# Reshaping a nanobody against an HPt domain-containing protein

The target was an HPt domain-containing protein from Pseudoalteromonas.

Target sequence: MFNPNTIQQLKDDVGVDVLTQLMQVFLTESTKLVEQLTAKSVQQSEIERLAHSLKSCARSYGADQLADIAADIENAAKSSPELAIIESKISLLSEVHKKTLNSLPKLN

Starting nanobody, numbered sequentially rather than by an antibody scheme: EVQLVESGGGLVQPGGSLRLSCAASGFTLSNHWTSWVRQAPGKGLEWIGTIADSGTLFYNPSLKSLVTISRDNSKNTLYLQMNSLRAEDTATYYCAAPDPGGVFFGISHLAYWGQGTTVTVSS

In silico complex, binder last:
């Protein structure tokens, strides 16, 4: 789900055609970040940075539910909690990301 | 330390041309997304265009015919070529970038900013 006010502000900033291209960038880059965060090989030292990046891009495009889960992962990584707790938050990420992409707004 | 330093601003007559430079240090431009943004006196920020790490270019449609963005990877420098300048193009011009590893998602996502270079278009 995308915040319509945020989408409108992006549209005002860059126009419909560029916004359409940037939404494809969002799809590609958010997918890369989610894949890195959910990879079995992800290093704990990288989780905060990856979650911060995902939060920032999701918030910028108004994907607020995705941004909120990314913020939870970032905060868990900052406070150095047990790895199982971080992993439980990451396990929710794929579902929220899929729901977000399925709600991608039609912009024409 | 990431630094972006714009140069090449100055006074130019209407109809003139100017090329701005943005020298980057602390990160490699060919691995990052970078944008040009301007702010006219008393106005908000206006996005000019963005170059992706791949070299793909995105332009503000209202400015696309007047500007060209390029990058010289050997000098780690971004350029903004401006032609047919008008008084309304008077502004401070900034280069800016998101956090390392990031892409362009609008002006609010730009984390590193140069100090800007001022262009004045006047007779």
């Amino acid at each position: 789900m995308f915040n319509p006010n945020t989408i409108q502000q992006l549209k005002d900033d860059v126009g419909v055609d560029v916004l359409t291209q940037l939404m494809q960038v969002f799809l590609t880059e958010s997918t890369k970040l989610v894949e890195q965060l959910t990879a079995k090989s992800v290093q704990q030292s990288e989780i905060e940075r990856l979650a911060h990046s995902l939060k920032s891009c999701a918030r910028s495009y108004g994907a607020d539910q995705l941004a909120d889960i990314a913020a939870d992962i970032e905060n868990a990584a900052k406070s150095s909690p047990e790895l199982a707790i971080i992993e439980s938050k990451i396990s929710l990420l794929s579902e929220v990301h899929k729901k977000t992409l399925n709600s991608l707004p039609k912009l024409n | 330390e990431v630094q972006l330093v714009e140069s090449g601003g100055g006074l130019v007559q209407p109809g003139g041309s100017l090329r701005l430079s943005c020298a980057a240090s602390g990160f490699t431009l060919s691995n990052h997304w970078t944008s040009w943004v301007r702010q006219a006196p008393g106005k908000g920020l206006e996005w000019i265009g963005t170059i992706a790490d791949s070299g793909t270019l995105f332009y503000n449609p209202s400015l696309k015919s007047l500007v060209t963005i390029s990058r010289d990877n050997s000098k780690n420098t971004l350029y903004l070529q401006m032609n047919s300048l008008r008084a309304e193009d008077t502004a401070t011009y900034y280069c800016a970038a998101p956090d390392p590893g990031g892409v362009f998602f609008g002006i609010s996502h730009l984390a590193y900013w140069g100090q800007g270079t001022t262009v004045t278009v006047s007779s």

Every structure and every shift in binding described here was predicted by computation, and none was checked by experiment.

## Aromatic side chains across the CDR loops

The first variant combined W33M in the nanobody's CDR1 with F105L in CDR3, and its predicted binding was weaker. Both mutations replaced an aromatic ring with a smaller nonpolar side chain. Neither this variant nor the starting design could be placed reliably on the target, so no contact explains the loss.

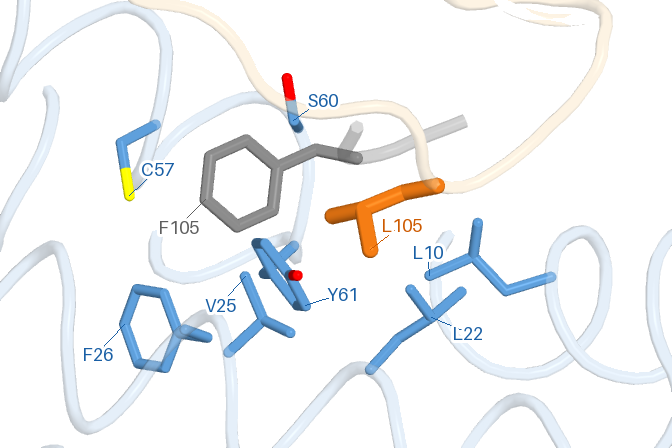
F105L near target L10, L22, F26 and Y61, with the old side chain in gray, the new one in orange and target residues in blue. Each close-up shows one of several predicted models, with close polar atoms joined by dashes; only those that persist from model to model count as bonds in the text.

Pairing Y59S in CDR2 with H109D in CDR3 was also predicted to diminish binding. Two rings gave way to a small hydroxyl and a negative charge, and the binding geometry remained uncertain.

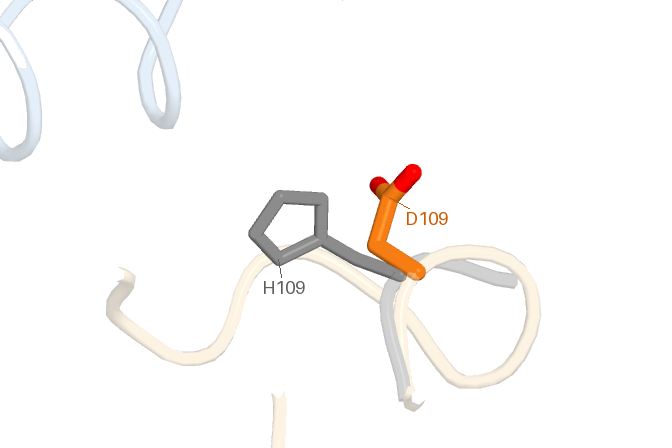
H109D, with the old binder laid onto the new pose and no target residue near enough to draw.

F104L and F105L together left predicted binding about the same. The leucines kept this stretch of CDR3 hydrophobic, but no well-defined complex emerged.

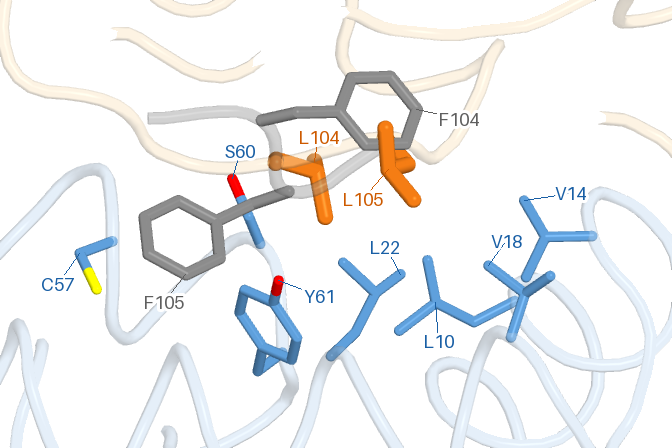
F104L and F105L beside target L10, V14, L22 and Y61.

H109V on its own made no appreciable difference to predicted binding. Trading the polar ring for a small, branched hydrocarbon left the nanobody's position unresolved.

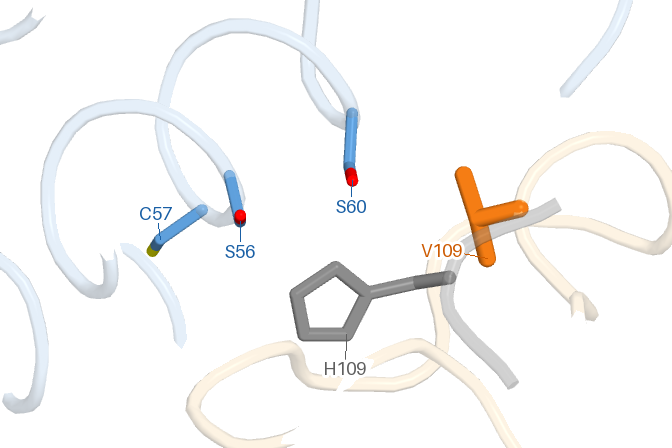
H109V with target S56, C57 and S60.

With Y59D, predicted binding was essentially unchanged. The new aspartate only grazed target V18, a nonpolar side chain with little to offer a carboxylate.

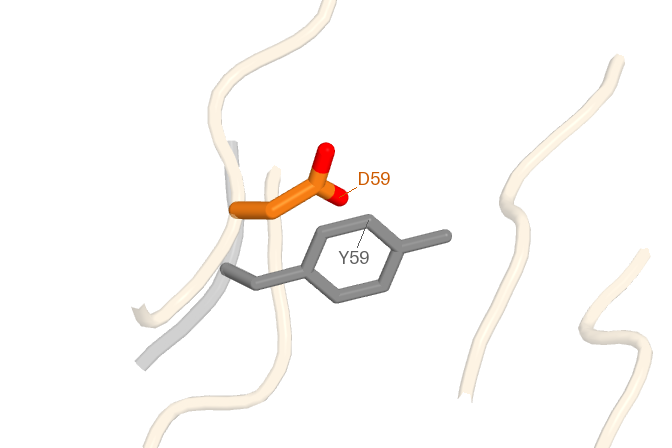
Y59D, with no target residue close enough to show.

Next door in CDR2, F58L was predicted to diminish binding. As a lone mutation, it suggested that the phenyl ring supplied something leucine could not, although the models were too uncertain to show what.

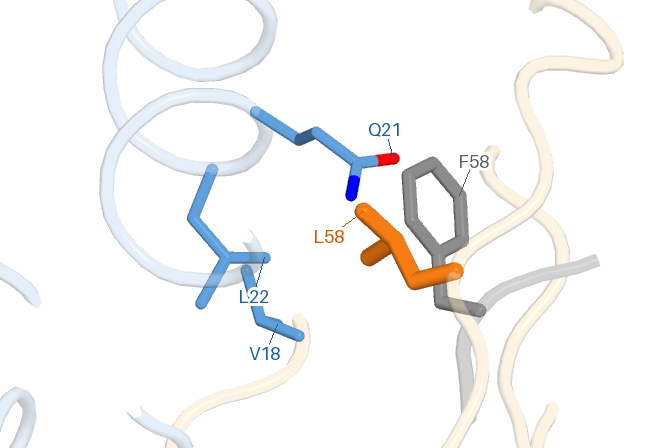
F58L beside target V18, Q21 and L22.

F105N with H109L neither boosted nor diminished predicted binding. One CDR3 position became more polar and the other less so, without yielding a trustworthy placement.

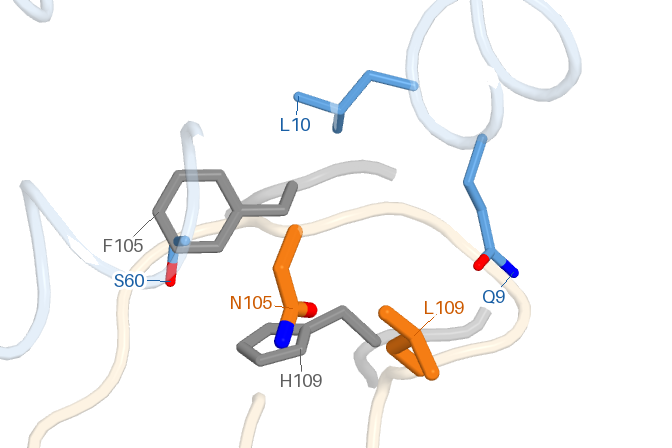
F105N and H109L near target Q9, L10 and S60, with the old binder laid onto the new pose.

When F105Y was combined with S108L, predicted binding stayed roughly level. The tyrosine rested against target L10 and S60, while the leucine found no consistent partner. The starting design remained the current lead.

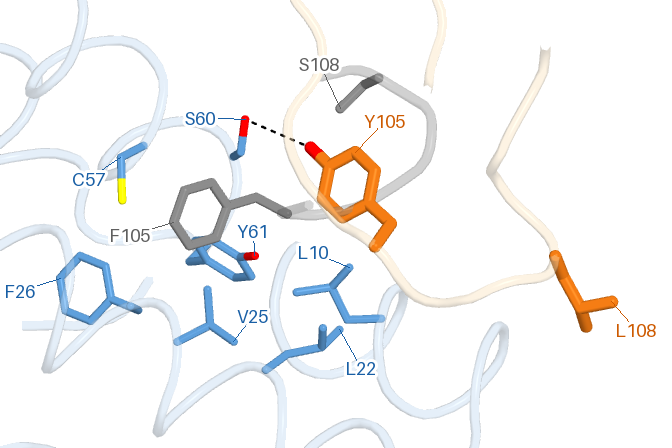
F105Y and S108L with target residues including L10, S60 and Y61.

## The middle of CDR3 and the neighboring loops

The next variant carried V103N and P at position 105 (F105P), and predicted binding was far stronger. Where the old residues had no dependable placement, the nanobody's N103 now hydrogen-bonded to target E29, made a backbone hydrogen bond to target S60 and lay against target Y61. The proline also sat against target S60.

Unlike valine, asparagine has a side chain that can donate a hydrogen bond to a carboxylate. Proline restricts the backbone and may have held the loop in a suitable shape. The mutations arrived together, so this variant alone could not divide the credit. Both were carried forward in the current lead.

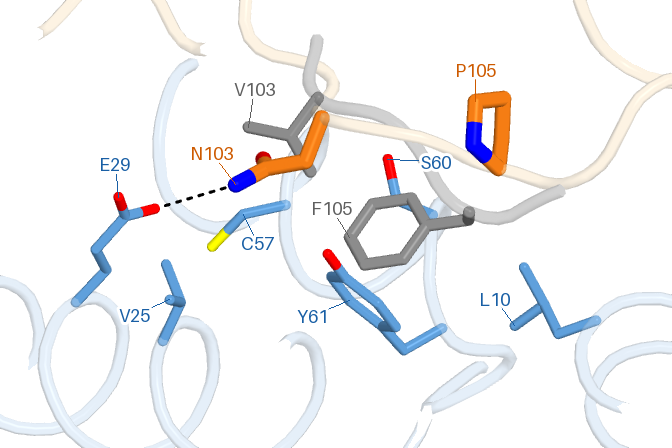
V103N and F105P near target E29, S60 and Y61, with the old binder laid onto the new pose.

On that background, G106H was predicted to diminish binding sharply. The glycine had only skimmed target L10 and D13, whereas histidine pressed against target T6, Q9 and L10. However, the nanobody's N103 lost its backbone hydrogen bond to target S60, and its F104 lost contact with target D13. Making room for the ring probably displaced the loop, costing more than the added contacts were worth.

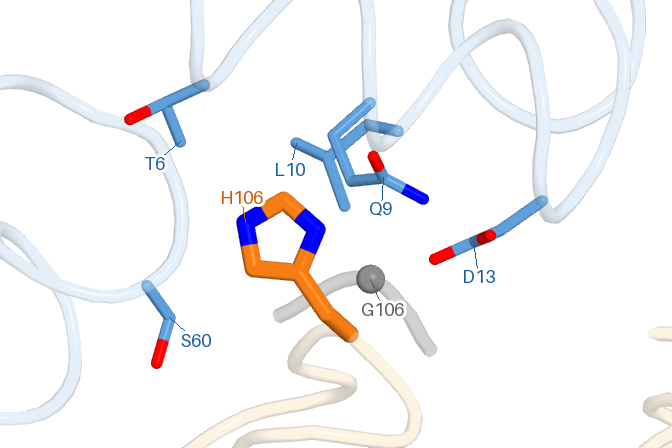
G106H beside target T6, Q9, L10 and D13.

F104Y with P105Q gave much weaker predicted binding. In the current lead, F104 nestled against target L10, D13 and V14, and P105 against target S60. The variant had no reliable placement. A hydroxyl may have been unwelcome on that largely nonpolar patch, or losing proline may have loosened the loop.

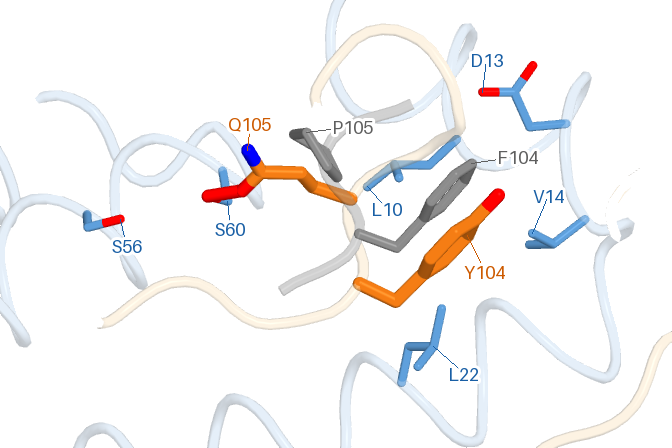
F104Y and P105Q with target L10, D13, V14 and S60.

Predicted binding was also far weaker after Y59M and G102Q. The original residues made only glancing contacts, the tyrosine with target V18 and the glycine with target S56 and S60, yet the complex became ill-defined. Those contacts do not explain so large a loss, though there may have been no room for a side chain at nanobody position 102.

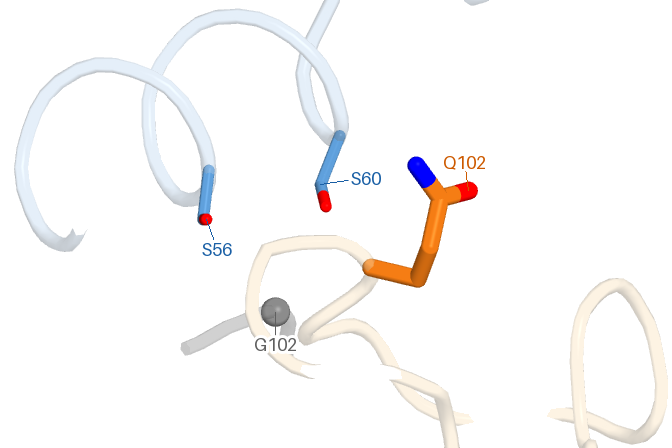
G102Q next to target S56 and S60.

W33Q and F104W together were predicted to diminish binding greatly, and the nanobody's orientation became uncertain. Its W33 had covered target L22 and V25, hydrophobic residues that a polar glutamine would suit poorly. The new tryptophan may also have been too bulky for the phenylalanine's place against target L10, D13 and V14.

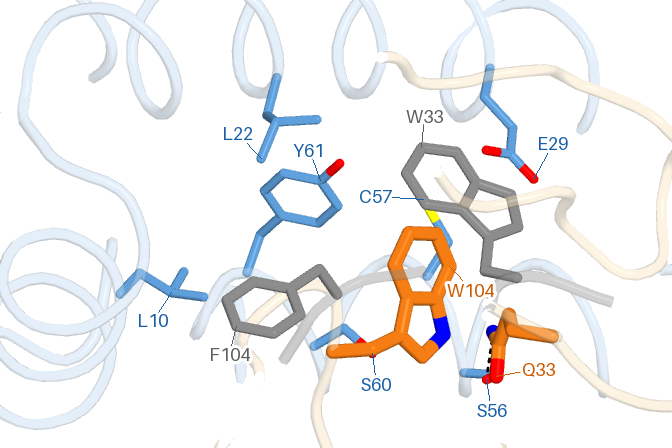
W33Q and F104W with target residues including L10, L22, E29 and Y61.

Combining F58L with G106K made predicted binding much weaker and left no clear binding geometry. The nanobody's F58 had lain across target V18, Q21 and L22, and leucine offered less surface to cover them. Lysine put a long chain where glycine had just brushed target L10 and D13. Mutating either position alone had already been unfavorable, so both could have contributed.

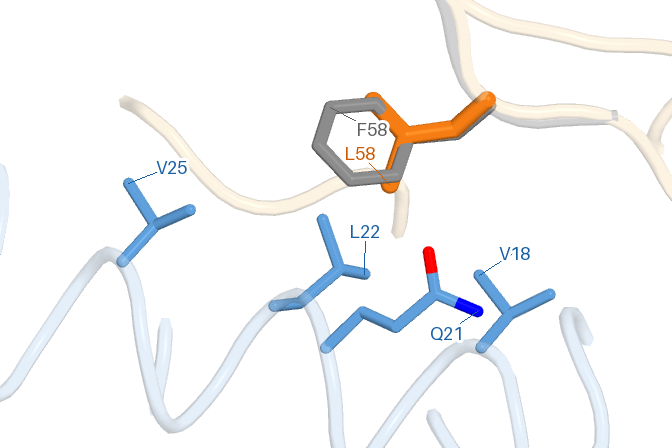
F58L near target V18, Q21, L22 and V25, with the variant laid onto the earlier design's pose.

P105L alone led to far weaker predicted binding. Proline had leaned on target S60, while the leucine variant could not be positioned with confidence. This isolated the proline's importance to the current lead. Since leucine is also nonpolar, the likely advantage was proline's compact shape or constrained backbone.

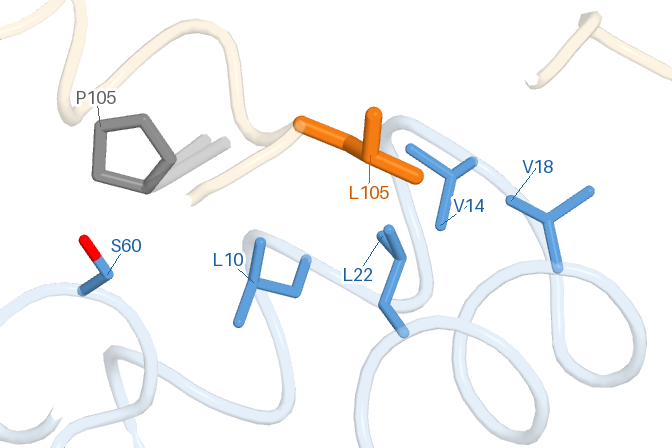
P105L with target L10, L22 and S60, with the variant laid onto the earlier design's pose.

## The flanks and center of CDR3

H109G was predicted to boost binding. The histidine had made only faint contact with target Q9, and glycine had no lasting contact at all. Elsewhere, the nanobody's G101 gained a backbone-to-backbone hydrogen bond with target C57, while its F104 stopped touching target D13. Removing the side chain may have let this version of the loop settle differently. H109G joined the current lead.

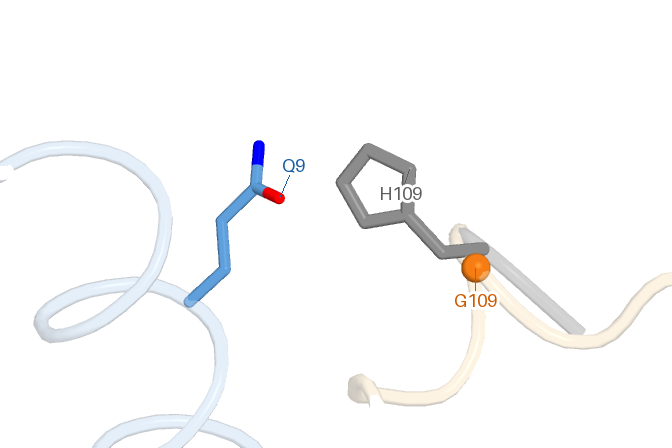
H109G beside target Q9.

With Y59L and F104Y, predicted binding was far weaker. The leucine skimmed target V18 much as tyrosine had, but the ring at nanobody position 104 left target L10 and V14 for target S60. The nanobody's P105 gained contact with target L22, and its S108 gained a backbone hydrogen bond to target D13.

In exchange, its P100 and G101 lost their backbone hydrogen bonds to target S56 and C57, and its F58 lost contact with target Q21. The added hydroxyl plausibly drove the ring off its hydrophobic patch and rearranged the loop, though F104Y was never tested alone.

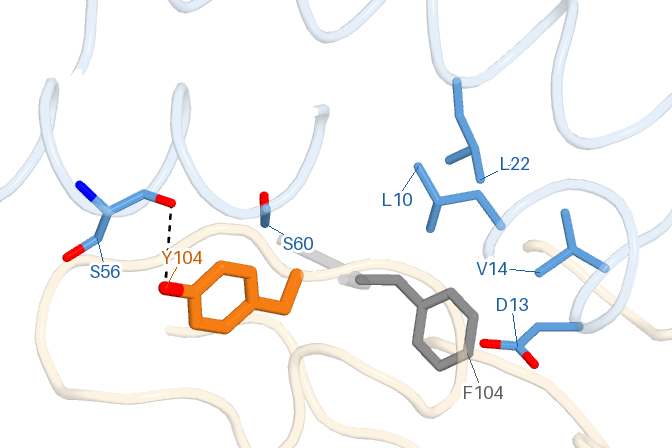
F104Y among target L10, V14, L22 and S60.

P98A and S108N, on opposite flanks of CDR3, made predicted binding stronger. Neither proline nor alanine at position 98 consistently reached the target, and the serine's hydrogen bond to target Q9 became a passing touch with asparagine.

The benefit therefore seemed indirect. The nanobody's G102 gained a backbone hydrogen bond to target S60, and its F104 gained packing against target L22 and a backbone hydrogen bond to target Y61. Meanwhile, its P100 gave up a hydrogen bond to target H52, and its N103 gave up those to target S60 and Y61. Either mutation could have reseated the loop, and both entered the current lead.

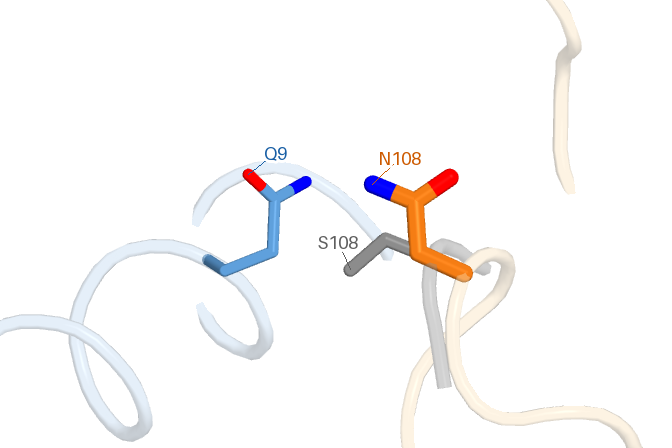
S108N next to target Q9.

N103S with I107F was predicted to diminish binding markedly. The serine still lay against target Y61 and hydrogen-bonded to it, but lost the asparagine's bond to target E29, perhaps because it was too short. The phenylalanine kept isoleucine's packing against target D13 without the backbone hydrogen bond.

The nanobody's G101 also lost its bond to target C57. Its W33 traded target L22 for E29, and its F58 traded target V18 for V25, suggesting a wider slippage that could not be assigned to either mutation.

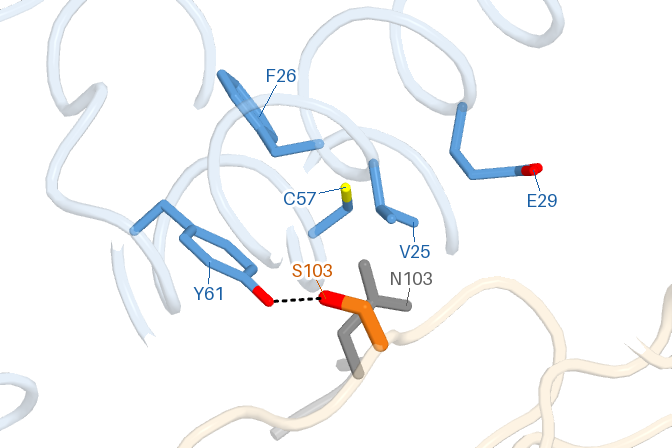
N103S with target E29, C57 and Y61.

## The interface as a whole

The best design carried P98A, V103N, F105P, S108N and H109G. Its predicted binding was far stronger than the starting design's, and its interface was modeled with confidence.

Final sequence: EVQLVESGGGLVQPGGSLRLSCAASGFTLSNHWTSWVRQAPGKGLEWIGTIADSGTLFYNPSLKSLVTISRDNSKNTLYLQMNSLRAEDTATYYCAAADPGGNFPGINGLAYWGQGTTVTVSS

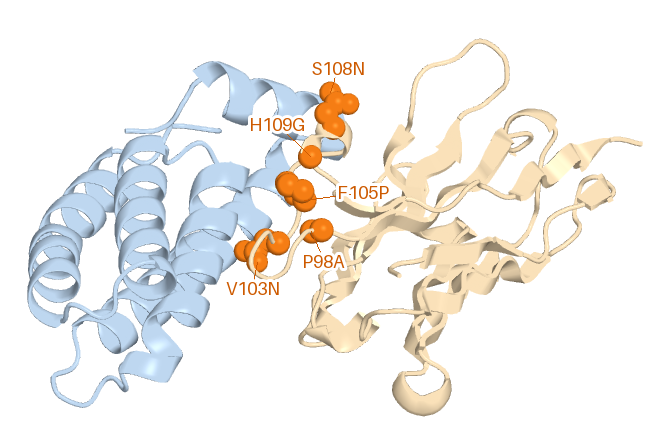
The whole final complex, with the target in pale blue, the nanobody in pale orange and side chains that differ from the start as orange spheres.

The predictions favored hydrophobic cover for the target's helical surface at L10, V14, V18, L22 and V25. The nanobody supplied it with tryptophan at 33 and phenylalanines at 58 and 104, helped by its framework residues W47 and P61.

They also favored a CDR3 that brought its backbone close to the target. Nanobody P100, G101, G102, F104 and I107 made backbone hydrogen bonds to target S56, C57, S60, Y61 and D13, respectively. Asparagine at 103 reached target E29, and aspartate at 99 bonded to target H52. Proline at 105 and glycines at 106 and 109 were preferred, probably for the loop shape they allowed. The nanobody's D53 remained near the like charge of target E29, a possible liability that went untested.

The predictions argued against bulk at nanobody position 106, replacing the proline at 105 and trimming the ring at 58. With less certainty, because these mutations came in pairs, they also disfavored enlarging G102 or F104, shortening N103 and giving up W33.